# A nanobody against a haloacid dehalogenase

The starting design is a 116-residue nanobody (VHH) that has no reliable placement on its target, a haloacid dehalogenase from Pseudomonadota. All structures here are modelled, so every effect on binding is a prediction rather than a measurement.

Target sequence: MLDIYYADFDTTVIPSDPGCLELAGSIDLDAHRSLAALFDKARQAGADLRYFDDTLLEPEQVVILLNILMTNEYVLEGNEHALAAFNSMRDLLERAAKRGVGLVAFAD

Starting design: QLQLVESGGGLVQAGGSLRLSCTASGSAQFMGWFRQGPGKEREFVAVIFIGLGITYYVDSVKGRFTISRDNAKNTLYLQMNSLKSEDTAVYYCAALYNNPNPRLYWGKGTRVTVSS

Modelled complex:
């Protein structure tokens, strides 16, 4: 399970544990794999969210990842599992973008 | 050749207004504004997703700032109303281009100073 938390502007490095951070959401391995093509494209654009690594996404990287998802949804047509993962990920990213904050993810 | 040219920054009294402009070459997937205040990290301000027409704003500027685009001029605008001293920052235009690979481009910035 990849657990994802809001990272305020004061969060400039990945903390050793989530502590008092507010949970934004979680994705499992199957959900992350179903979006692999989109995550690969986002990585090339500088917004790398890997399943097996802890990561910090700055606010601009949140917006990059959100844009990649929204402009490439068509590649998931007919794949209900991937679309469910996409919707979950999009909602999480939209909330972070509206707050103007980044995200920090902790891998199991 | 990909270029982002900002303009419209300056000195303004609190409660005043400014309009920033950013002219881009080429076709972007999104365009947006970021800012960096004195001694602070760069923060997101507003973005418009091209083609989708969807906009996002950071909560601190919602209702005061409006992002818009003139497609004919390929120009991004940020209308900033009811300016506060905390809005003092260098404002950067940013654009994401996907040709052949997605890449984020930044302008050189335009300075906005809000005096009390």
């Amino acid at each position: 399970m990849l657990d994802i938390y809001y990272a305020d502007f004061d969060t400039t490095v990945i903390p050793s544990d989530p502590g008092c951070l507010e949970l934004a959401g979680s994705i499992d391995l199957d959900a992350h794999r179903s979006l692999a093509a989109l995550f690969d494209k986002a990585r090339q654009a500088g917004a790398d969210l890997r399943y097996f690594d802890d990561t910090l996404l700055e606010p601009e990287q949140v917006v990059i990842l959100l844009n990649i998802l929204m402009t490439n949804e068509y590649v998931l047509e007919g794949n209900e599992h991937a679309l469910a993962a996409f919707n979950s990920m999009r909602d999480l990213l939209e909330r972070a973008a509206k707050r103007g904050v980044g995200l920090v993810a902790f891998a199991d | 050749q990909l270029q982002l040219v900002e303009s419209g920054g300056g000195l303004v009294q609190a409660g005043g207004s400014l309009r920033l402009s950013c002219t881009a070459s080429g076709s972007a997937q999104f365009m947006g504004w970021f800012r960096q205040g004195p001694g602070k990290e760069r923060e997101f301000v507003a973005v418009i997703f091209i083609g989708l027409g969807i906009t996002y704003y950071v909560d601190s500027v919602k209702g005061r700032f409006t992002i818009s685009r003139d497609n004919a001029k390929n120009t991004l605008y940020l209308q900033m109303n009811s300016l506060k001293s905390e809005d003092t920052a260098v404002y950067y235009c940013a654009a994401l281009y996907n040709n052949p690979n997605p890449r984020l481009y930044w302008g050189k910035g335009t300075r906005v100073t809000v005096s009390s």

Residues are numbered sequentially along each chain, not by an antibody scheme. Each candidate makes one substitution in the baseline, the best design so far, and is compared with it.

## CDR2 and the target helix around Met70

F49M replaces binder Phe49, at the start of CDR2, which has no dependable contacts in the starting design. The predicted consequence of F49M is strengthened binding. The nanobody now takes a defined position, with Met49 against target Leu66, Asn67 and Met70. A flexible methionine probably fits this helix surface better than a rigid ring. F49M joins the baseline.

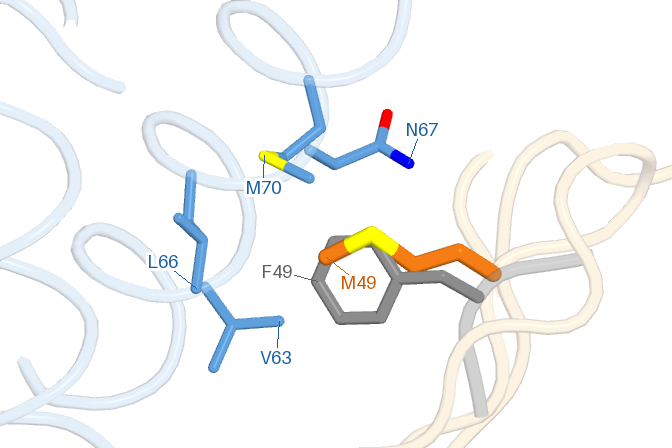
F49M, with the old side chain in gray, the new one in orange, and target Val63, Leu66, Asn67 and Met70 in blue. Each close-up shows one of several predicted models, with close polar atoms joined by dashes; the text goes by what most predictions agree on, which may be fewer bonds.

I54T changes binder Ile54, a CDR2 residue that only grazes target Met70. In summary, I54T is a large predicted setback. The complex loses its defined arrangement. Threonine keeps the branched shape but is smaller and polar, so isoleucine's nonpolar bulk may matter more than its light contact suggests.

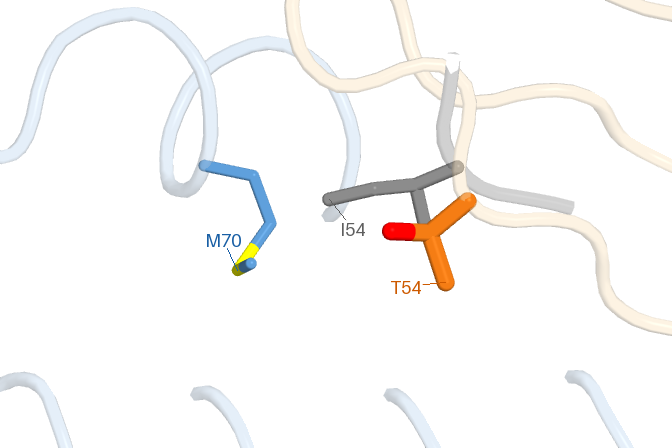
I54T beside target Met70.

## CDR3 and CDR1 near target Asn67

L96I alters binder Leu96 in CDR3, which lightly touches target Ala45 and Asn67. In the L96I mutant, predicted binding is diminished. Ile96 rests on target Ile64 and binder Tyr56 gains target Lys98, but binder Phe30, Phe44 and Asp59 lose their packing on target Ile64, Gly100 and Lys98, respectively. Branching nearer the backbone seems to shift how the whole nanobody sits.

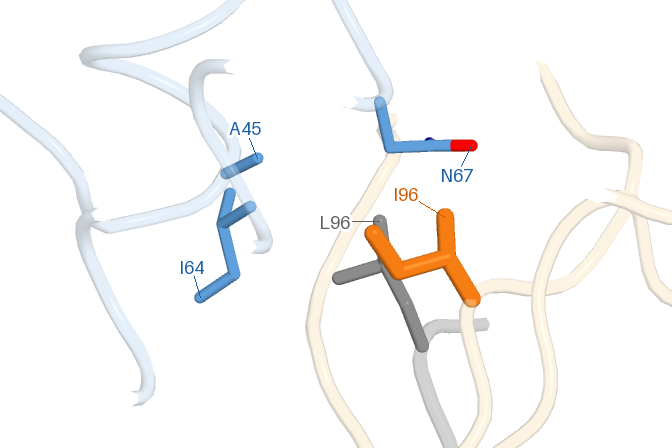
L96I with target Ala45, Ile64 and Asn67.

F30T replaces binder Phe30 in CDR1, whose ring lies across target Val63, Ile64 and Asn67. After F30T, the binder is expected to hold the target more loosely than the baseline does. No dependable placement emerges, probably because threonine is too short and polar to cover this largely hydrophobic patch.

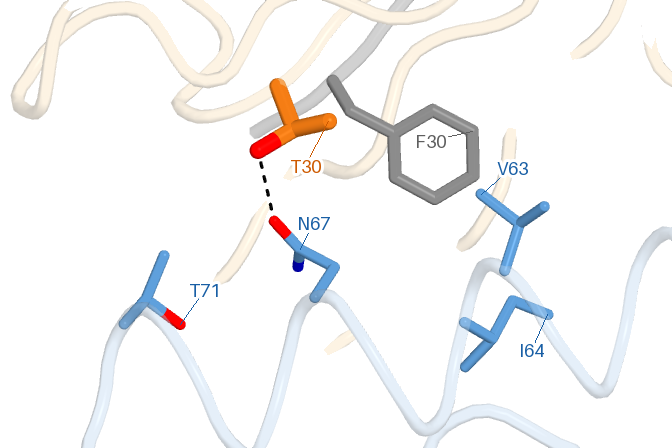
F30T with target Val63, Ile64, Asn67 and Thr71.

## CDR2 and its flank, facing target Met70 and Glu94

L52V shortens binder Leu52, which sits against target Met70 and Thr71. The computed consequence of L52V is stronger binding. Val52 only brushes those residues, while binder Phe34 in the framework gains contact with target Val63. A smaller side chain here may let the rest of the binding face settle closer. L52V is carried forward.

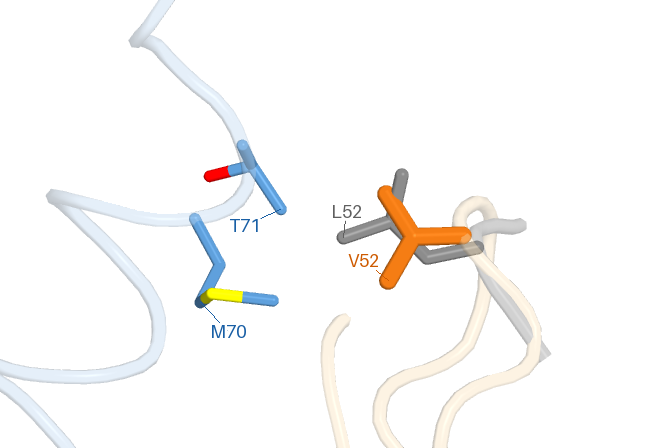
L52V with target Met70 and Thr71.

I54R puts arginine in place of binder Ile54, still in marginal contact with target Met70. Overall, I54R is a major setback in predicted binding. The nanobody has no clear position, even though target Glu94 might offer a charge partner. Together with the threonine result, this suggests that the site prefers a nonpolar side chain.

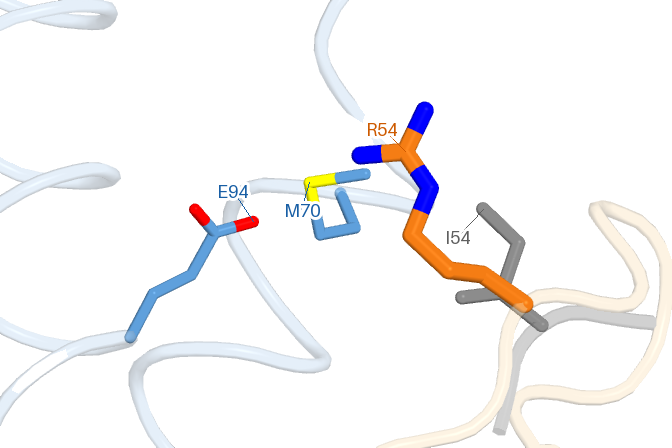
I54R with target Met70 and Glu94.

Y56K replaces binder Tyr56, just past the CDR2 loop, which lies against target Leu66 and Glu94 and hydrogen-bonds to Glu94. The Y56K mutant shows sharply diminished binding in the model. Lysine could in principle pair with the glutamate, but no reliable complex forms. Opposite charge apparently cannot stand in for the ring and its hydroxyl.

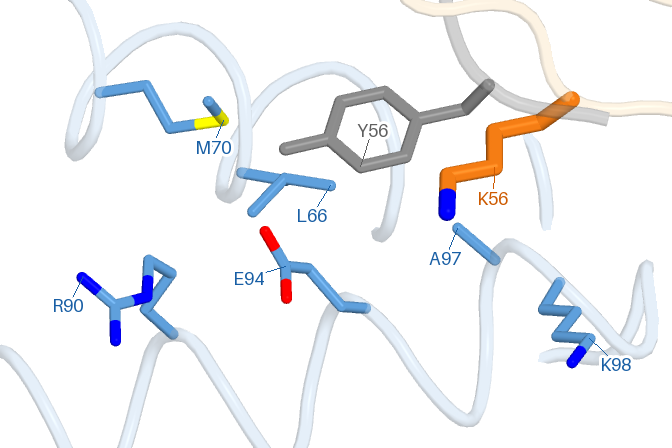
Y56K with target Leu66, Met70, Arg90, Glu94, Ala97 and Lys98.

V52F enlarges binder Val52, which skims target Met70 and Thr71. After V52F, the binder is predicted to grip far more loosely than the baseline. Its placement becomes uncertain, plausibly because there is too little room for a ring between the loop and the helix.

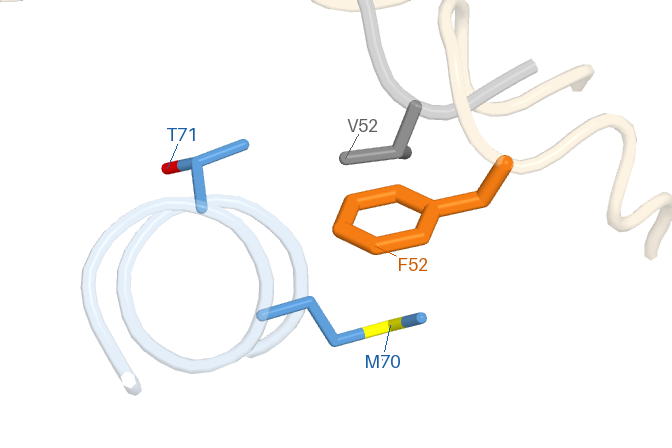
V52F with target Met70 and Thr71.

## CDR3 near target Lys41 and Ala45

N98D gives a negative charge to binder Asn98, a CDR3 residue with no consistent target contact. The predicted result of N98D is strengthened binding. Asp98 has no consistent partner either, so the contacts do not explain the gain, although longer-range attraction to target Lys41 is possible. N98D enters the baseline.

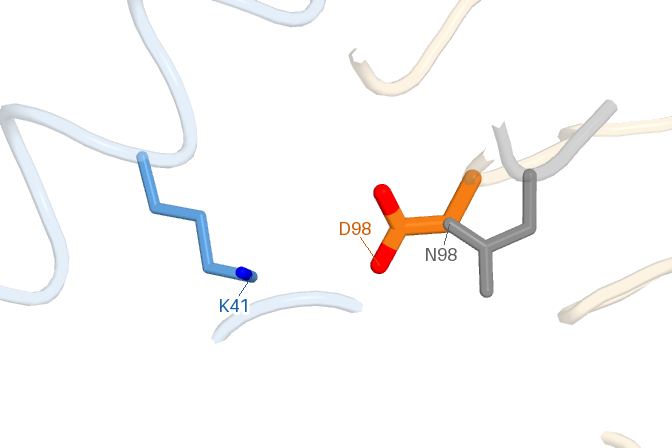
N98D with target Lys41.

L96Y replaces binder Leu96, now in light contact with target Ala45, Ile64 and Asn67. L96Y amounts to a large computed setback. Tyr96 presses on target Ala45 and Ile68, and binder Met49 regains a contact with target Met70 that has lapsed in the baseline. These added contacts do not account for the loss. Since isoleucine also fares worse, the site may need leucine's particular shape.

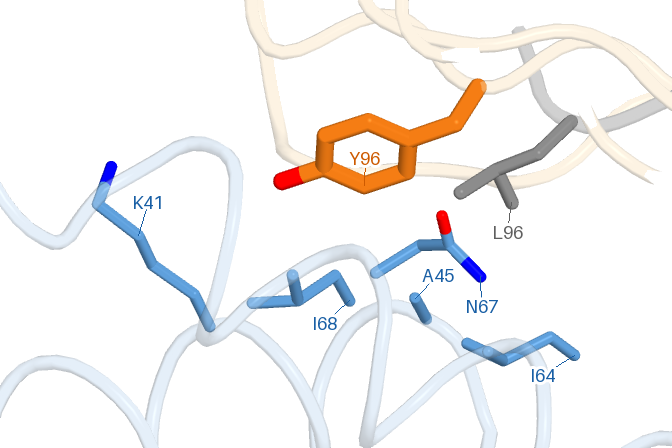
L96Y with target Lys41, Ala45, Ile64, Asn67 and Ile68.

## The CDR2 side and the base of CDR3

V52Y places tyrosine at binder Val52, which at this stage grazes only target Met70. For the V52Y mutant, modelled binding is greatly diminished. As with phenylalanine, the nanobody finds no settled position, which supports the idea that aromatic bulk does not fit here.

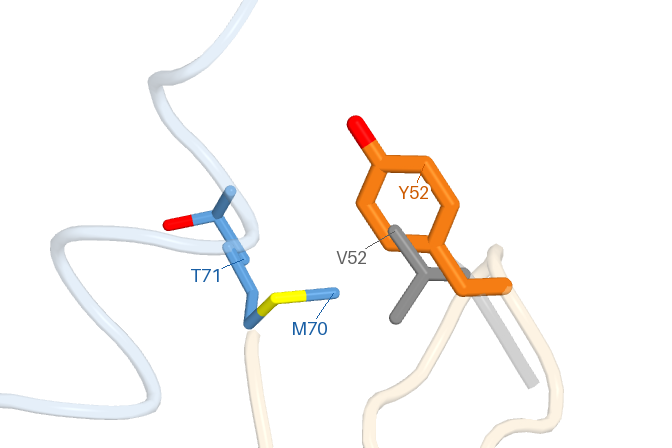
V52Y with target Met70 and Thr71.

Y56M exchanges binder Tyr56, which contacts target Leu66 and hydrogen-bonds to Glu94, for methionine. After M replaces Y, the binder is expected to hold on much more loosely than the baseline does. Met56 still lies against both residues but makes no hydrogen bond. Binder Met49 picks up target Met70 and binder Asp98 forms a salt bridge with target Lys41, while binder Phe34 and Phe44 lose target Pro59 and Gly100, respectively. Tyrosine's ring and hydroxyl probably help keep the framework seated.

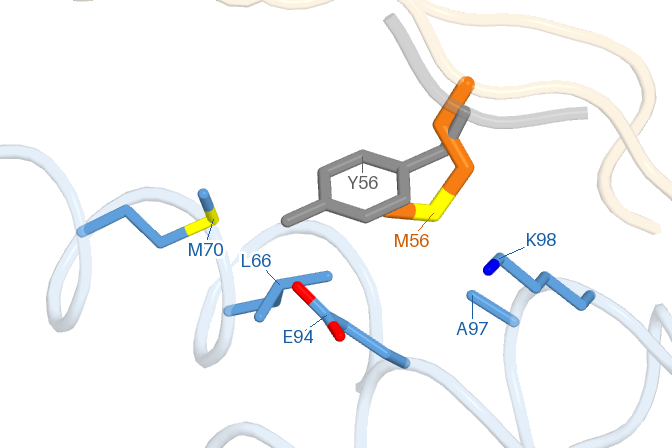
Y56M with target Leu66, Met70, Glu94, Ala97 and Lys98.

L104I changes binder Leu104, near the end of CDR3, which rests on target Glu60 and Ile64. The predicted consequence of L104I is severely weakened binding. The complex is no longer well defined. The two side chains are equal in size, so the branch point is the likely cause, acting on either packing or loop shape.

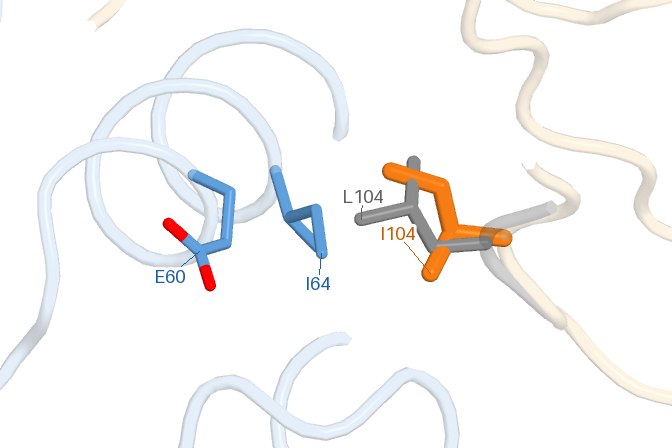
L104I with target Glu60 and Ile64.

Y56N puts a short amide at binder Tyr56, the partner of target Leu66 and Glu94. In sum, Y56N is a large predicted setback. The binder cannot be placed reliably. Asparagine can form hydrogen bonds, but it probably lacks both the reach for Glu94 and the surface to cover Leu66.

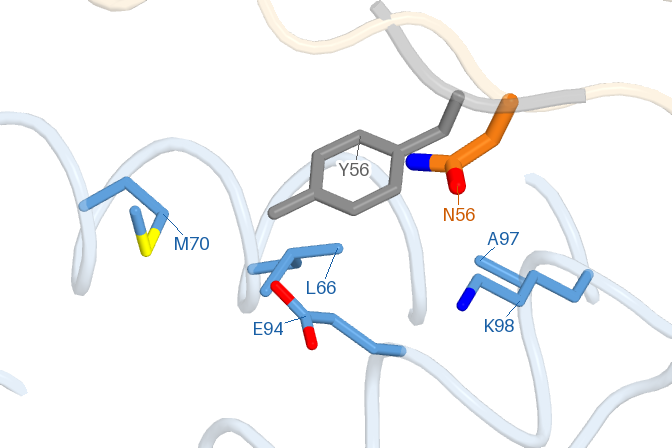
Y56N with target Leu66, Met70, Glu94, Ala97 and Lys98.

## The middle of CDR3

N99G removes the side chain of binder Asn99, which has no regular partner on the target. In the N99G mutant, predicted binding is greatly enhanced. Gly99 has no regular partner either, but binder Met49, Val52 and Leu96 now pack against target Met70, Thr71 and Ala45, respectively. Glycine may allow a backbone turn that seats the other residues better. N99G is kept.

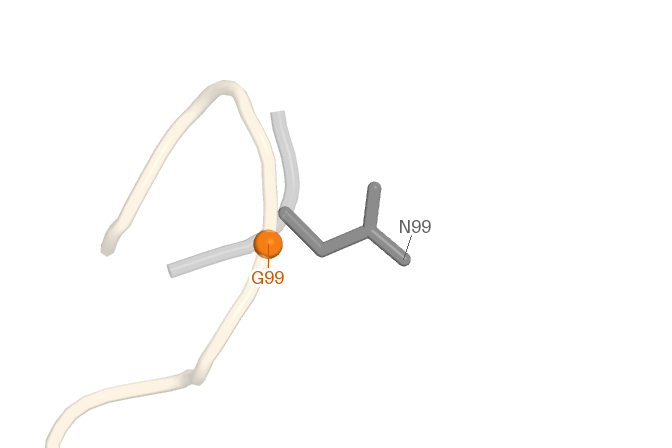
N99G, with no target residue near enough to be drawn.

P102L replaces binder Pro102, which sits against target Ala45. After P102L, the modelled hold on the target is far looser than the baseline's. No clear binding position remains. Proline's ring likely braces CDR3 while making a compact contact, and the larger, more flexible leucine may do neither.

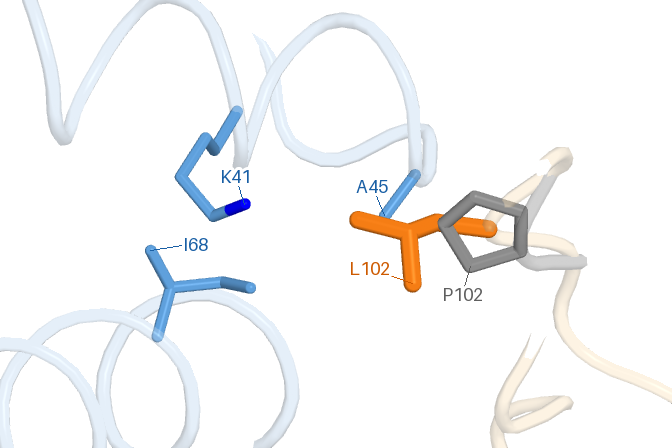
P102L with target Lys41, Ala45 and Ile68.

## The whole interface

The best design combines F49M, L52V, N98D and N99G. It is predicted to bind far better than the starting design, and its interface is modelled with confidence.

Final design: QLQLVESGGGLVQAGGSLRLSCTASGSAQFMGWFRQGPGKEREFVAVIMIGVGITYYVDSVKGRFTISRDNAKNTLYLQMNSLKSEDTAVYYCAALYDGPNPRLYWGKGTRVTVSS

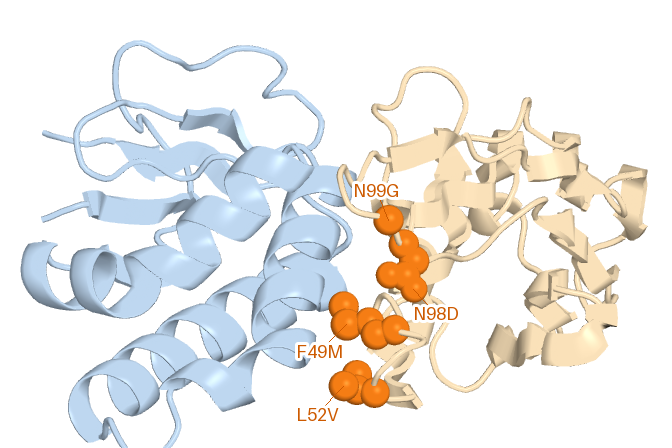
The final complex, with the target in pale blue, the binder in pale orange and the side chains that differ from the start as orange spheres.

The predictions favor a binder that covers the target helix from Pro59 to Thr71 with closely fitted nonpolar side chains. On the binder, that means a ring at Phe30, a flexible Met49, a small Val52 and leucine at 104. Binder Leu96 and Pro102 meet target Ala45 on one side of this helix, while binder Tyr56 links target Leu66 to Glu94 on the other.

The binder's framework adds contacts that no candidate tests directly. Its Arg42 forms salt bridges with target Glu58 and Glu60, and its Phe34 and Phe44 rest on target Val63. Backbone hydrogen bonds join binder Phe44 and Asp59 to target Gly100 and Lys98, respectively.

The predictions also favor binder Ile54, Asp98 and Gly99, although these make little or no direct contact. They disfavor aromatic rings at 52 and 96, threonine at 30, polar or charged residues at 54, isoleucine at 96 or 104, leucine at 102, and every replacement tried for Tyr56.